Q: The target is the stage 0 sporulation protein A homolog from Eubacteriales, a relative of the response regulator that controls entry into sporulation. The chain used here may be only one domain of it.

Target sequence: MRISVLIIEDSIYSADLNVRTLKKTGLEVNHRVVASGKAMLSALHEKKWDLILSDNSMPNFEALRALKLRNSVDKSIPFIIVSEQITSEEVLAAFSSGCDGFVPKKNLPQINNLVKKLLNIP

The binder is an antibody Fv, one heavy-chain and one light-chain variable domain, and each chain is numbered sequentially from its first residue.

Starting design: VH: QVQLQQSGPEDVKPGASVKISCKASGYSSTGLVYEWNWVKQSPGKGLEWLAHIYYVGLADYNPSLKSRATLTVDKSSSTVYLELRSLTSEDSSVYYCAREDFRPGFTFMEYWGQGTTVTVSS VL: DIVMTQTPSSLPVSLGDQASISCRSSQSLVDLDGTTFLEWYLQKPGQSPKLLIYKASNRASGVPDRFSGSGSGTDFTLKISRVEAEDLGIYYCFQESHLPYTFGAGTKLELK

Backbone model:
């Protein structure tokens, strides 16, 4: 099964780690990495995406801003935030805004269980 | 075919504030996924990007504004506002609004207002 | 801030000439996905800017095919194969890859 994943991340190393983690599900992963609202909106309008992974620590483009942009285009695209640290207030704000999951960077493989659930993959 | 109509010229004193409007009319195929931009042109000088605001209200500002600007959107009237505070003679310029409507393959400032002249004189 | 350096600042031409305008950015404009948000605008006297080229090489709707954009990374070129009177004005390159977005200083295309 092939999935298209949009990764919102300013580090090529972190993006590669996300992709390698997803591939351990056995899925064929097609991905694109963007680090700005402009690039995100461009990518969202060029093709259909199955999943969005967003880093929370980008200095110029926060995950909550990316989530608001996803909502303006297509709320049905699963949106997972990957974070080093996050407060209860940030988690509450993200879920209030339509976030579909949070995964700590220290427990990155948790992405795979959440992805399988959100995309209905056995 | 969207048309942008800006508010008329402003002649103000140093230290004052000004609020420039830009109203969109006509049909857009993109619906609700767009952003407004503001661009400054000083006499005999080139163009300077000032700020943008997405339809959902997220904004980014050029640091050159030194936090003196605020963009707001009135969705019911399809109008964006640029408020400039603590004006100096260096703010005497023509101010353009421009709108980028997001659609497949197209991500650029497509529609431009006629410009608003602001003159700051002591 | 990314500095956009345009050369030349003034380009005198005769009608029918080929014209070439250079734009160089202080940093690569290629996003992590390979996309380059580099645009060219024309501003005629007394008018608002008008889009000519987007994503470095794509002509906007209604722009004649005598206009072509090329380049990648940090070096970009706008070419006009046969200059017409309606092409006179000031050309600006513009980047939307990195905030704050920045224009070049402009190139004035004018008759000799």
């Amino acid at each position: 099964m092939r999935i298209s994943v949009l990764i919102i991340e300013d580090s090529i190393y972190s993006a590669d780690l996300n992709v390698r983690t997803l591939k351990k599900t056995g899925l064929e992963v097609n991905h694109r990495v963007v680090a700005s609202g402009k690039a995100m909106l461009s990518a969202l309008h060029e093709k259909k995406w199955d999943l969005i992974l967003s880093d929370n620590s980008m200095p110029n483009f926060e995950a909550l801003r990316a989530l608001k942009l996803r909502n303006s285009v297509d709320k049905s695209i699963p949106f997972i935030i990957v974070s080093e640290q996050i407060t209860s207030e940030e988690v509450l704000a993200a879920f209030s805004s339509g976030c579909d999951g949070f995964v700590p960077k220290k427990n990155l493989p948790q992405i795979n269980n959440l992805v399988k659930k959100l995309l209905n993959i056995p | 075919q969207v048309q942008l109509q800006q508010s008329g010229p402003e002649d103000v004193k140093p230290g004052a504030s000004v609020k420039i409007s830009c109203k969109a009319s006509g049909y857009s195929s993109t619906g609700l996924v767009y952003e407004w931009n503001w661009v400054k042109q000083s006499p005999g000088k080139g163009l300077e990007w000032l700020a943008h605001i997405y339809y959902v209200g997220l904004a980014d500002y050029n640091p050159s504004l030194k936090s003196r600007a605020t963009l707001t959107v009135d969705k019911s009237s399809s109008t964006v506002y640029l408020e400039l505070r603590s004006l100096t003679s260096e703010d005497s310029s023509v101010y353009y609004c421009a709108r980028e409507d997001f659609r497949p393959g197209f991500t650029f400032m497509e529609y431009w207002g006629q410009g608003t002249t602001v003159t700051v004189s002591s | 801030d990314i500095v956009m350096t345009q050369t030349p600042s003034s380009l005198p031409v005769s009608l029918g000439d080929q014209a070439s305008i250079s734009c160089r950015s202080s940093q690569s404009l290629v996003d992590l996905d390979g996309t380059t948000f580099l645009e060219w605008y024309l501003q005629k006297p007394g008018q608002s800017p008008k889009l000519l080229i987007y994503k470095a090489s794509n002509r906007a709707s209604g722009v004649p095919d005598r206009f072509s954009g090329s380049g990648s990374g940090t070096d970009f070129t706008l070419k006009i194969s046969r200059v017409e009177a309606e092409d006179l004005g000031i050309y600006y390159c513009f980047q939307e890859s990195h905030l704050p977005y920045t224009f070049g200083a402009g190139t004035k295309l004018e008759l000799k």

What does the site look like, and how far can the answers be trusted?

A: The site is mostly a helical surface. Target Leu41, Leu69 and Val73 offer greasy patches, Lys38, Arg65 and Lys68 bring positive charge, and Ser42, His45, Glu46 and Ser72 are polar or charged. A strand and loop edge around Arg32 to Ser36 faces the light-chain. Structures and outcomes alike are computed, not measured, so whether any of these antibodies really binds is unknown.

Q: Start with heavy-chain CDR-H2, where Leu58 lies against target Arg65, Lys68 and Leu69. What does Leu58→Arg do?

A: It is expected to hurt badly, so the working design stays as it was. Leucine gives the target's Leu69 a greasy partner. Arginine brings a positive charge towards Arg65 and Lys68, and repulsion is a likely reason for the drop. The model of the variant is too uncertain to say what Arg58 touches.

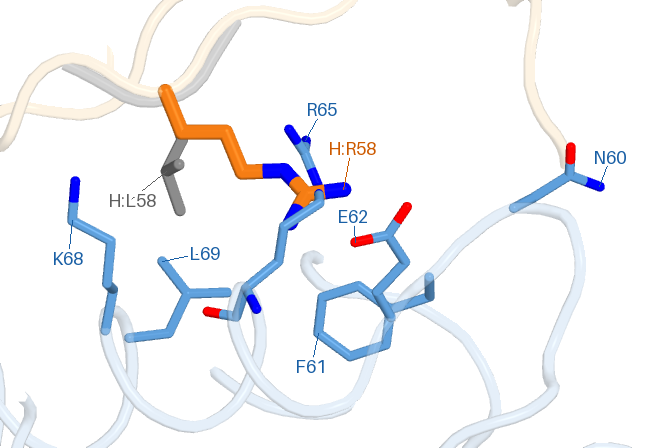
Heavy-chain Leu58→Arg, with the variant laid onto the earlier design's pose; old side chain gray, new one orange, and target residues, including Arg65, Lys68 and Leu69, blue. The close-ups each come from a single predicted structure, whose polar contacts are dashed; a bond that most other predictions lack is treated as absent in the text.

Q: In CDR-H3, heavy-chain Thr107 makes a hydrogen bond through its backbone to target Lys38 and rests against Ser42. What about Thr107→Tyr?

A: This change is expected to hurt, and threonine is kept. Tyrosine is much larger, so crowding beside Ser42 is one possible reason. No reliable pose emerges for the variant, which leaves that untested.

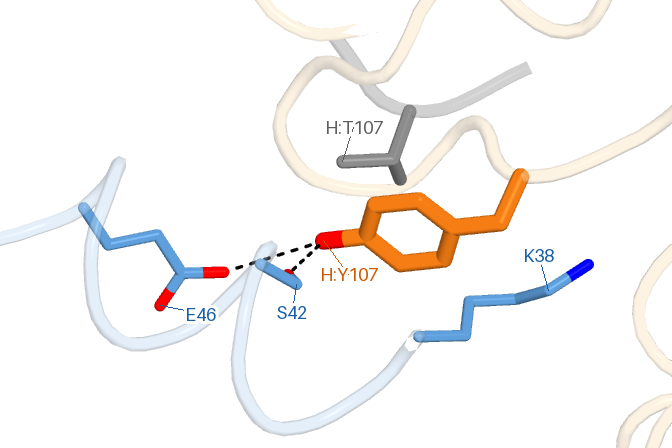
Heavy-chain Thr107→Tyr, drawn with target Lys38, Ser42 and Glu46.

Q: Now two light-chain residues together: Asp31→Phe/Lys55→Thr. Asp31, in CDR-L1, lies at the fringe of target Val34, Ala35, Ser36 and Ala39, while Lys55, in CDR-L2, forms a salt bridge with Glu46.

A: The pair is expected to hurt badly, and neither change is carried forward. Threonine has no charge with which to pair with Glu46, a plausible part of the loss. Phenylalanine also replaces a small acid with a bulky, greasy ring, and the two effects cannot be separated. The new contacts are not predicted with any confidence.

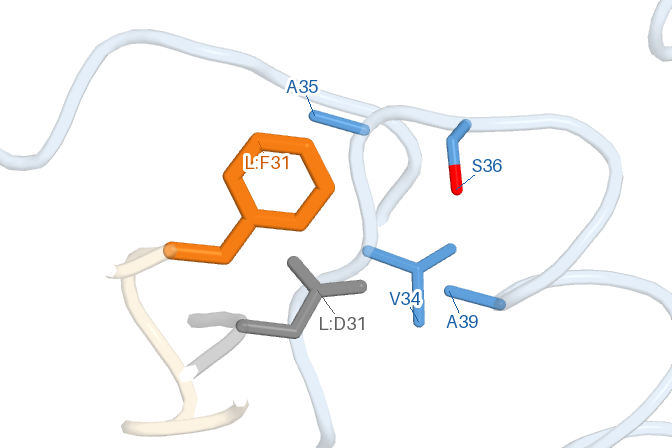
Light-chain Asp31→Phe, drawn with target Val34, Ala35, Ser36 and Ala39.

Q: Back at heavy-chain Thr107, what does Thr107→Asn do beside Lys38 and Ser42?

A: The prediction is a large loss; this change is expected to hurt more than tyrosine did. Asparagine is polar and not much bigger than threonine, so bulk is unlikely to be the whole story at this position. The variant's pose is unreliable, and the contacts give no clear reason. Thr107 remains.

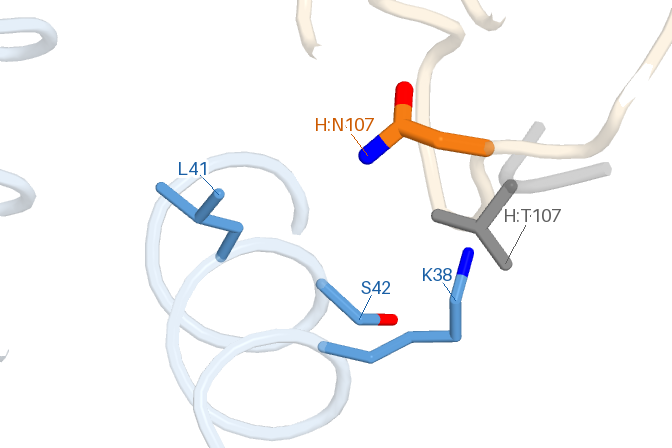
Heavy-chain Thr107→Asn, drawn with target Lys38, Leu41 and Ser42.

Q: Consider a double change in the same loop: heavy-chain Arg103→Gly/Thr107→Gly. Arg103 only grazes target His45, and Thr107 holds its place by Lys38 and Ser42.

A: Together they are expected to hurt badly, so the working design keeps both residues. Glycine strips away both side chains and makes a loop more flexible, which may cost the loop its shape. How much each position contributes is unknown, and the modelled pose is not firm enough to help.

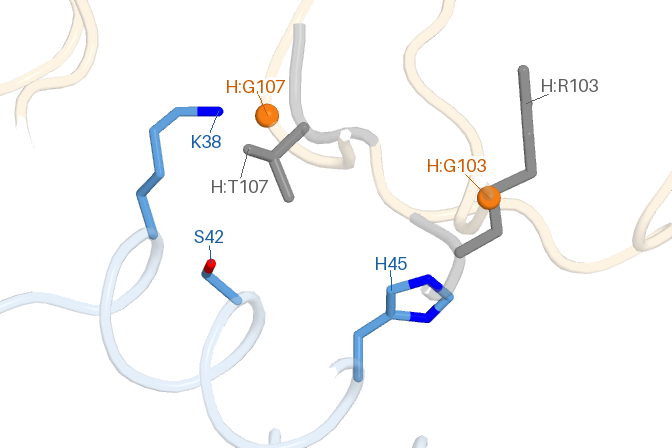
Heavy-chain Arg103→Gly/Thr107→Gly, drawn with target Lys38, Ser42 and His45.

Q: And Arg103→Thr in the heavy-chain, by itself?

A: Alone, it is still expected to hurt badly, and Arg103 stays. That is a surprisingly large effect for a residue with such slight contact with target His45. The contacts do not explain it, and the variant has no dependable pose to examine.

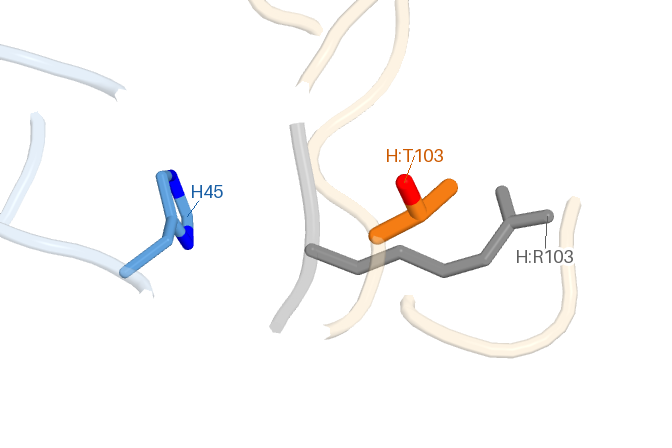
Heavy-chain Arg103→Thr, drawn with target His45.

Q: What if heavy-chain Thr107 keeps its branched shape but loses its hydroxyl, as in Thr107→Ile?

A: That is expected to hurt badly too, leaving the working design unchanged. Isoleucine is greasy where threonine is polar, a poorer match for target Ser42. Polarity cannot be the only requirement, though, since asparagine is also predicted to do badly. Again the pose is too uncertain to show what replaces the old contacts.

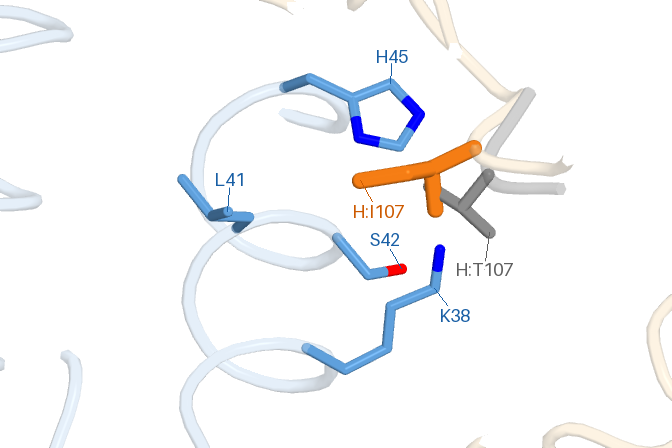
Heavy-chain Thr107→Ile, drawn with target Lys38, Leu41, Ser42 and His45.

Q: Heavy-chain Tyr55, in CDR-H2, has no lasting contact with the target. What does Tyr55→His do?

A: It is expected to help a great deal, and His55 joins the working design. The new side chain hydrogen-bonds to target Ser72 and rests against it, a sensible match between two polar groups. Its neighbours gain as well: Tyr54 reaches Gly37 and hydrogen-bonds to the backbone of Lys38, while the backbone of Val56 hydrogen-bonds to Lys68.

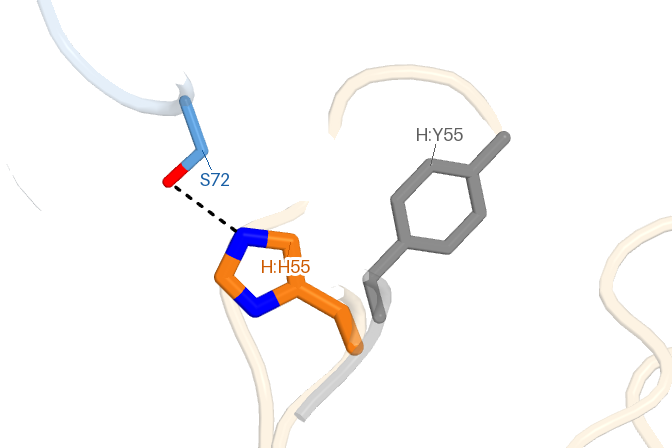
Heavy-chain Tyr55→His, drawn with target Ser72.

Q: With His55 in place, what does the heavy-chain pair Val33→Ile/Thr107→Glu do? Val33, in CDR-H1, sits against target Leu41, His45 and Val73.

A: The combination is expected to hurt badly, and both changes are dropped. Ile33 keeps Val33's contacts and adds Ser72. Glu107 keeps the backbone hydrogen bond to Lys38 and gains one to Ser42, but sits near the like charge of Glu46. Light-chain Lys55 also gains a hydrogen bond to Ser42. Meanwhile His55 loses its contacts with Ser72, which may account for part of the damage; neither change can be blamed alone.

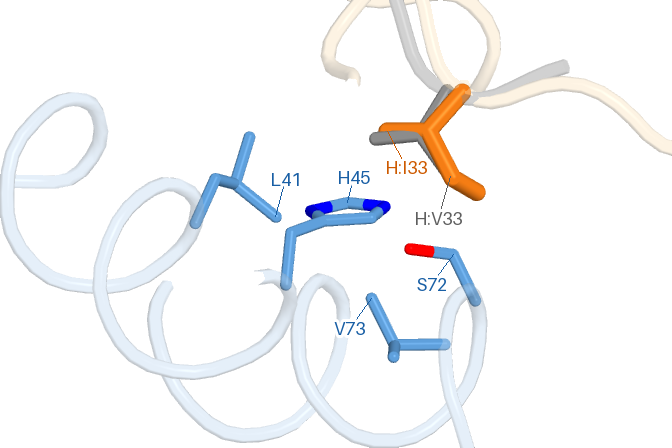
Heavy-chain Val33→Ile, drawn with target Leu41, His45, Ser72 and Val73.

Q: Two more CDR-H2 positions: heavy-chain Val56→Asn/Leu58→Trp. Val56 lies on target Lys68 and hydrogen-bonds to it through its backbone; Leu58 covers Arg65, Lys68 and Leu69.

A: As a pair they are expected to hurt badly, so Val56 and Leu58 remain. Asn56 trades its Lys68 contacts for a hydrogen bond to Ser72, and Trp58 no longer covers Leu69. Tyr54 also loses Gly37 and its hydrogen bond to the backbone of Lys38. Light-chain Asp31 gains contacts with Ala35, Ser36 and Ala39, but these evidently do not make up for the disruption in CDR-H2.

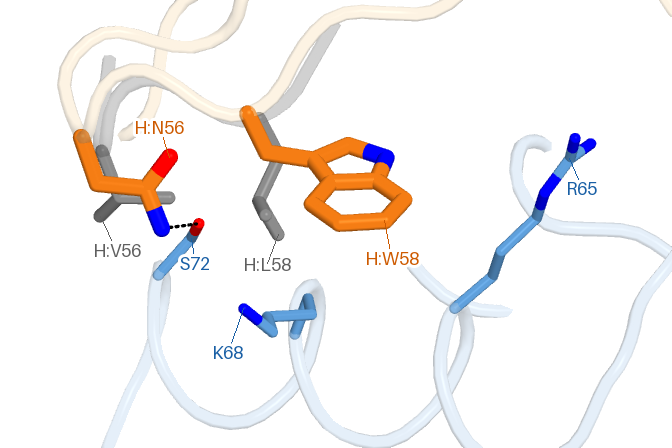
Heavy-chain Val56→Asn/Leu58→Trp, with the old binder laid onto the new pose, drawn with target Arg65, Lys68 and Ser72.

Q: On the light-chain, Phe37 in CDR-L1 lies against target Lys38 and Ala39. What about Phe37→Leu?

A: It is expected to hurt, and phenylalanine is retained. Leu37 still meets Lys38 but loses Ala39. Leucine is also not aromatic, and a flat ring can interact favourably with a lysine's charge, so the lost ring may matter.

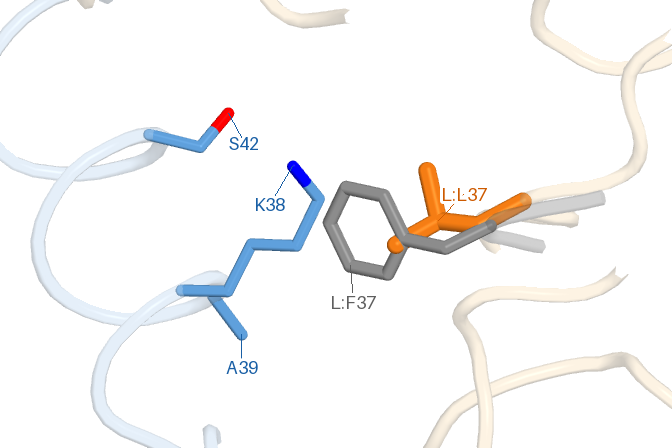
Light-chain Phe37→Leu, drawn with target Lys38, Ala39 and Ser42.

Q: Heavy-chain Tyr54, in CDR-H2, touches target Gly37, Leu41 and Leu69 and hydrogen-bonds to the backbone of Lys38. What does Tyr54→Arg do?

A: This variant is expected to hurt badly, and Tyr54 stays. Arg54 keeps only the Gly37 contact, losing both leucines and the hydrogen bond. It also places a positive charge near target Arg65. A charged side chain is probably a poor substitute for an aromatic one against this greasy patch.

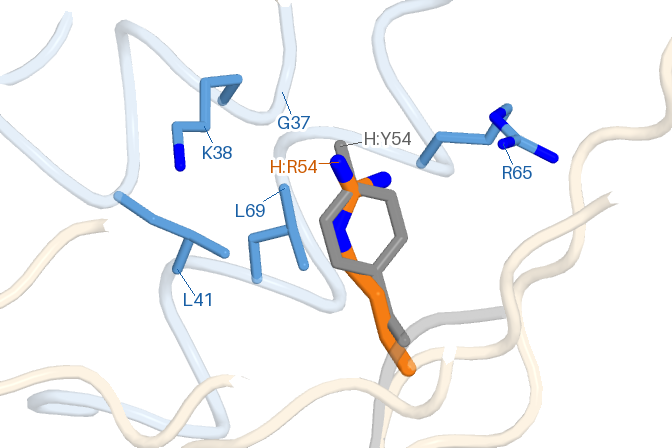
Heavy-chain Tyr54→Arg, drawn with target Gly37, Lys38, Leu41, Arg65 and Leu69.

Q: Next, the light-chain pair Glu39→Ile/Tyr101→Gln. Glu39 is in CDR-L1 and Tyr101 in CDR-L3, and both reach only the edge of target Lys38.

A: The two together are expected to hurt, so neither is adopted. Both new side chains lose touch with the target. Heavy-chain Glu35 gains a salt bridge with Lys38 and light-chain Lys55 a hydrogen bond to Ser42, yet heavy-chain Thr107 loses its backbone hydrogen bond to Lys38. Removing Glu39's negative charge near a lysine may contribute, but the pair does not show which change matters.

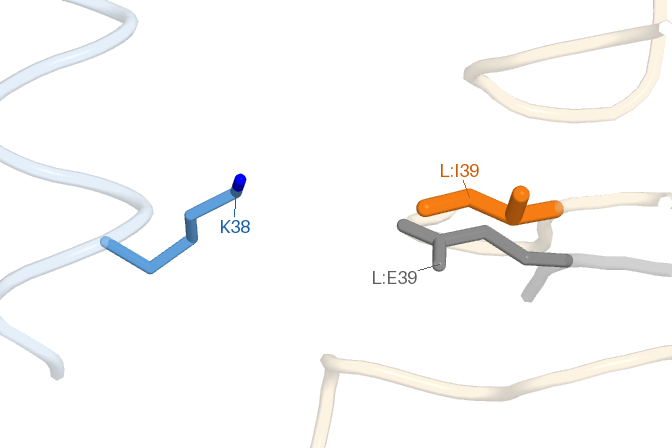
Light-chain Glu39→Ile, drawn with target Lys38.

Q: Heavy-chain Glu100, in CDR-H3, forms a salt bridge with target Lys38. What does Glu100→Ile do?

A: It is expected to help, and Ile100 enters the working design beside His55. The contacts alone would not suggest this: the salt bridge goes, Ile100 merely brushes Lys38, and heavy-chain Phe102 loses its contact with that lysine. Light-chain Glu96 still pairs with Lys38, which may be why the loss is tolerable. Where the gain comes from is unclear.

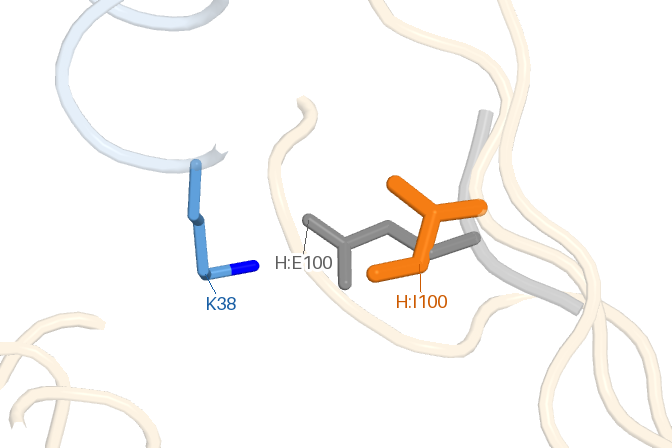
Heavy-chain Glu100→Ile, drawn with target Lys38.

Q: Now one change on each chain: heavy-chain Val56→Ala with light-chain Phe37→Tyr. Val56 is by target Lys68, and Phe37 now meets Lys38, Ala39 and Ser42.

A: This pair is expected to hurt, and the working design keeps Val56 and Phe37. Ala56 loses the backbone hydrogen bond to Lys68 and has only faint contacts left, perhaps because its side chain is smaller. Tyr37 keeps Lys38 but not Ala39 or Ser42. Heavy-chain His55 gains Leu41 and Phe102 gains Lys38, while Thr107 loses Ser42. The variant does not reveal which change does the harm.

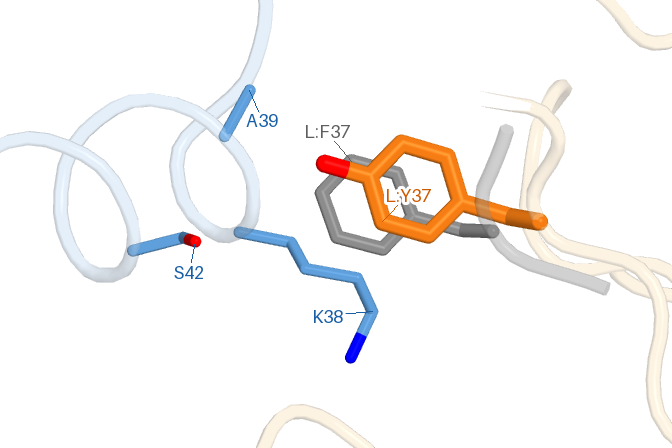
Light-chain Phe37→Tyr, drawn with target Lys38, Ala39 and Ser42.

Q: At heavy-chain Thr107 once more, what does Thr107→Asp do?

A: It is expected to make almost no difference, so threonine is kept. Asp107 preserves the backbone hydrogen bond to Lys38 and the contact with Ser42, and adds a hydrogen bond to Ser42. Against that, its charge lies near target Glu46, and light-chain Asp33 loses its backbone pairing with Val33. These gains and losses may roughly cancel.

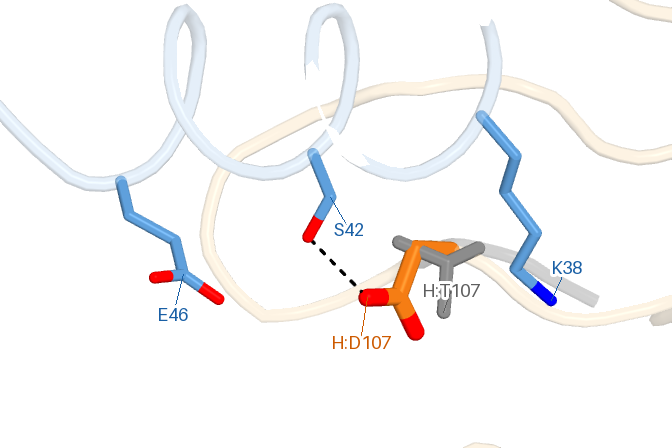
Heavy-chain Thr107→Asp, drawn with target Lys38, Ser42 and Glu46.

Q: And heavy-chain Phe102→Tyr together with light-chain Phe37→Tyr? Phe102, in CDR-H3, lies on target Leu41 and His45.

A: Together they are expected to help, and both tyrosines are carried forward. Tyr102 keeps Leu41 and exchanges His45 for Lys38; Tyr37 concentrates on Lys38. Two aromatic rings now lie against that lysine, a pairing that can be favourable. The benefit belongs to the pair, since neither change is tested alone on this background.

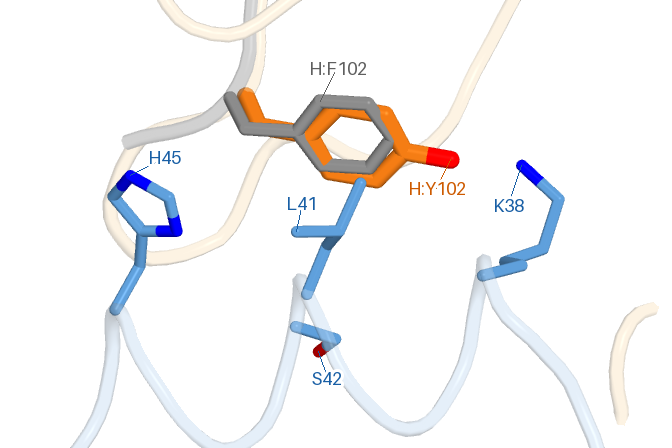
Heavy-chain Phe102→Tyr, drawn with target Lys38, Leu41, Ser42 and His45.

Q: Which design is the best overall, then?

A: It is this last one, carrying heavy-chain Tyr55→His, Glu100→Ile and Phe102→Tyr with light-chain Phe37→Tyr. It is expected to bind much better than the start, and its modelled interface is confident.

Best design: VH: QVQLQQSGPEDVKPGASVKISCKASGYSSTGLVYEWNWVKQSPGKGLEWLAHIYHVGLADYNPSLKSRATLTVDKSSSTVYLELRSLTSEDSSVYYCARIDYRPGFTFMEYWGQGTTVTVSS VL: DIVMTQTPSSLPVSLGDQASISCRSSQSLVDLDGTTYLEWYLQKPGQSPKLLIYKASNRASGVPDRFSGSGSGTDFTLKISRVEAEDLGIYYCFQESHLPYTFGAGTKLELK

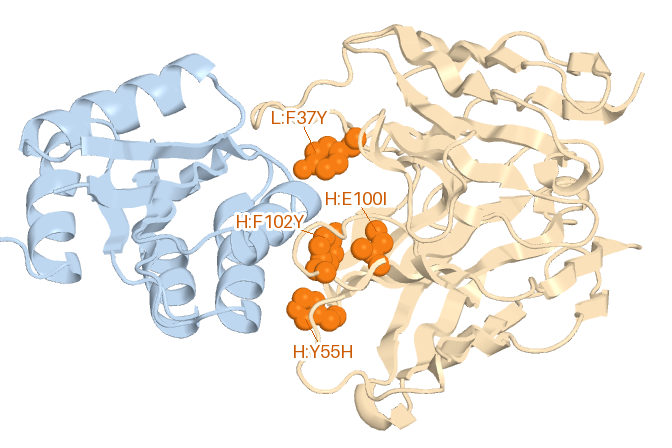
The whole final complex, target pale blue and binder pale orange, with the side chains that differ from the start as orange spheres.

Q: So what does this target want from a binder?

A: The predictions favor a heavy-chain CDR-H2 that is greasy and aromatic where it meets the target's leucines and polar where it meets Ser72. That means Tyr54 over Leu41 and Leu69, His55 at Ser72, and Leu58 by Leu69. Arginine at 54 or 58 is best avoided, near a surface that is already positive. Val56 looks worth keeping, though its replacements were only tried in pairs. Asp60 makes a salt bridge with Arg65 but was never varied.

Around Lys38, the predictions favor aromatic rings at heavy-chain 102 and light-chain 37, with tyrosine at both supported only as a pair. Light-chain Glu96, also never varied, supplies the opposite charge, while heavy-chain 100 does better with isoleucine than with glutamate.

Heavy-chain 107 favors threonine, with aspartate about equal; tyrosine, asparagine and isoleucine are all predicted to be worse, and no single property explains the pattern. Arg103 should stay, for reasons the contacts do not show. Heavy-chain Val33 fits the patch of Leu41, His45 and Val73, but isoleucine there was tried only alongside Glu107. On the light-chain, caution is sensible at Asp31, Lys55, Glu39 and Tyr101, where paired changes are expected to hurt without showing which residue matters.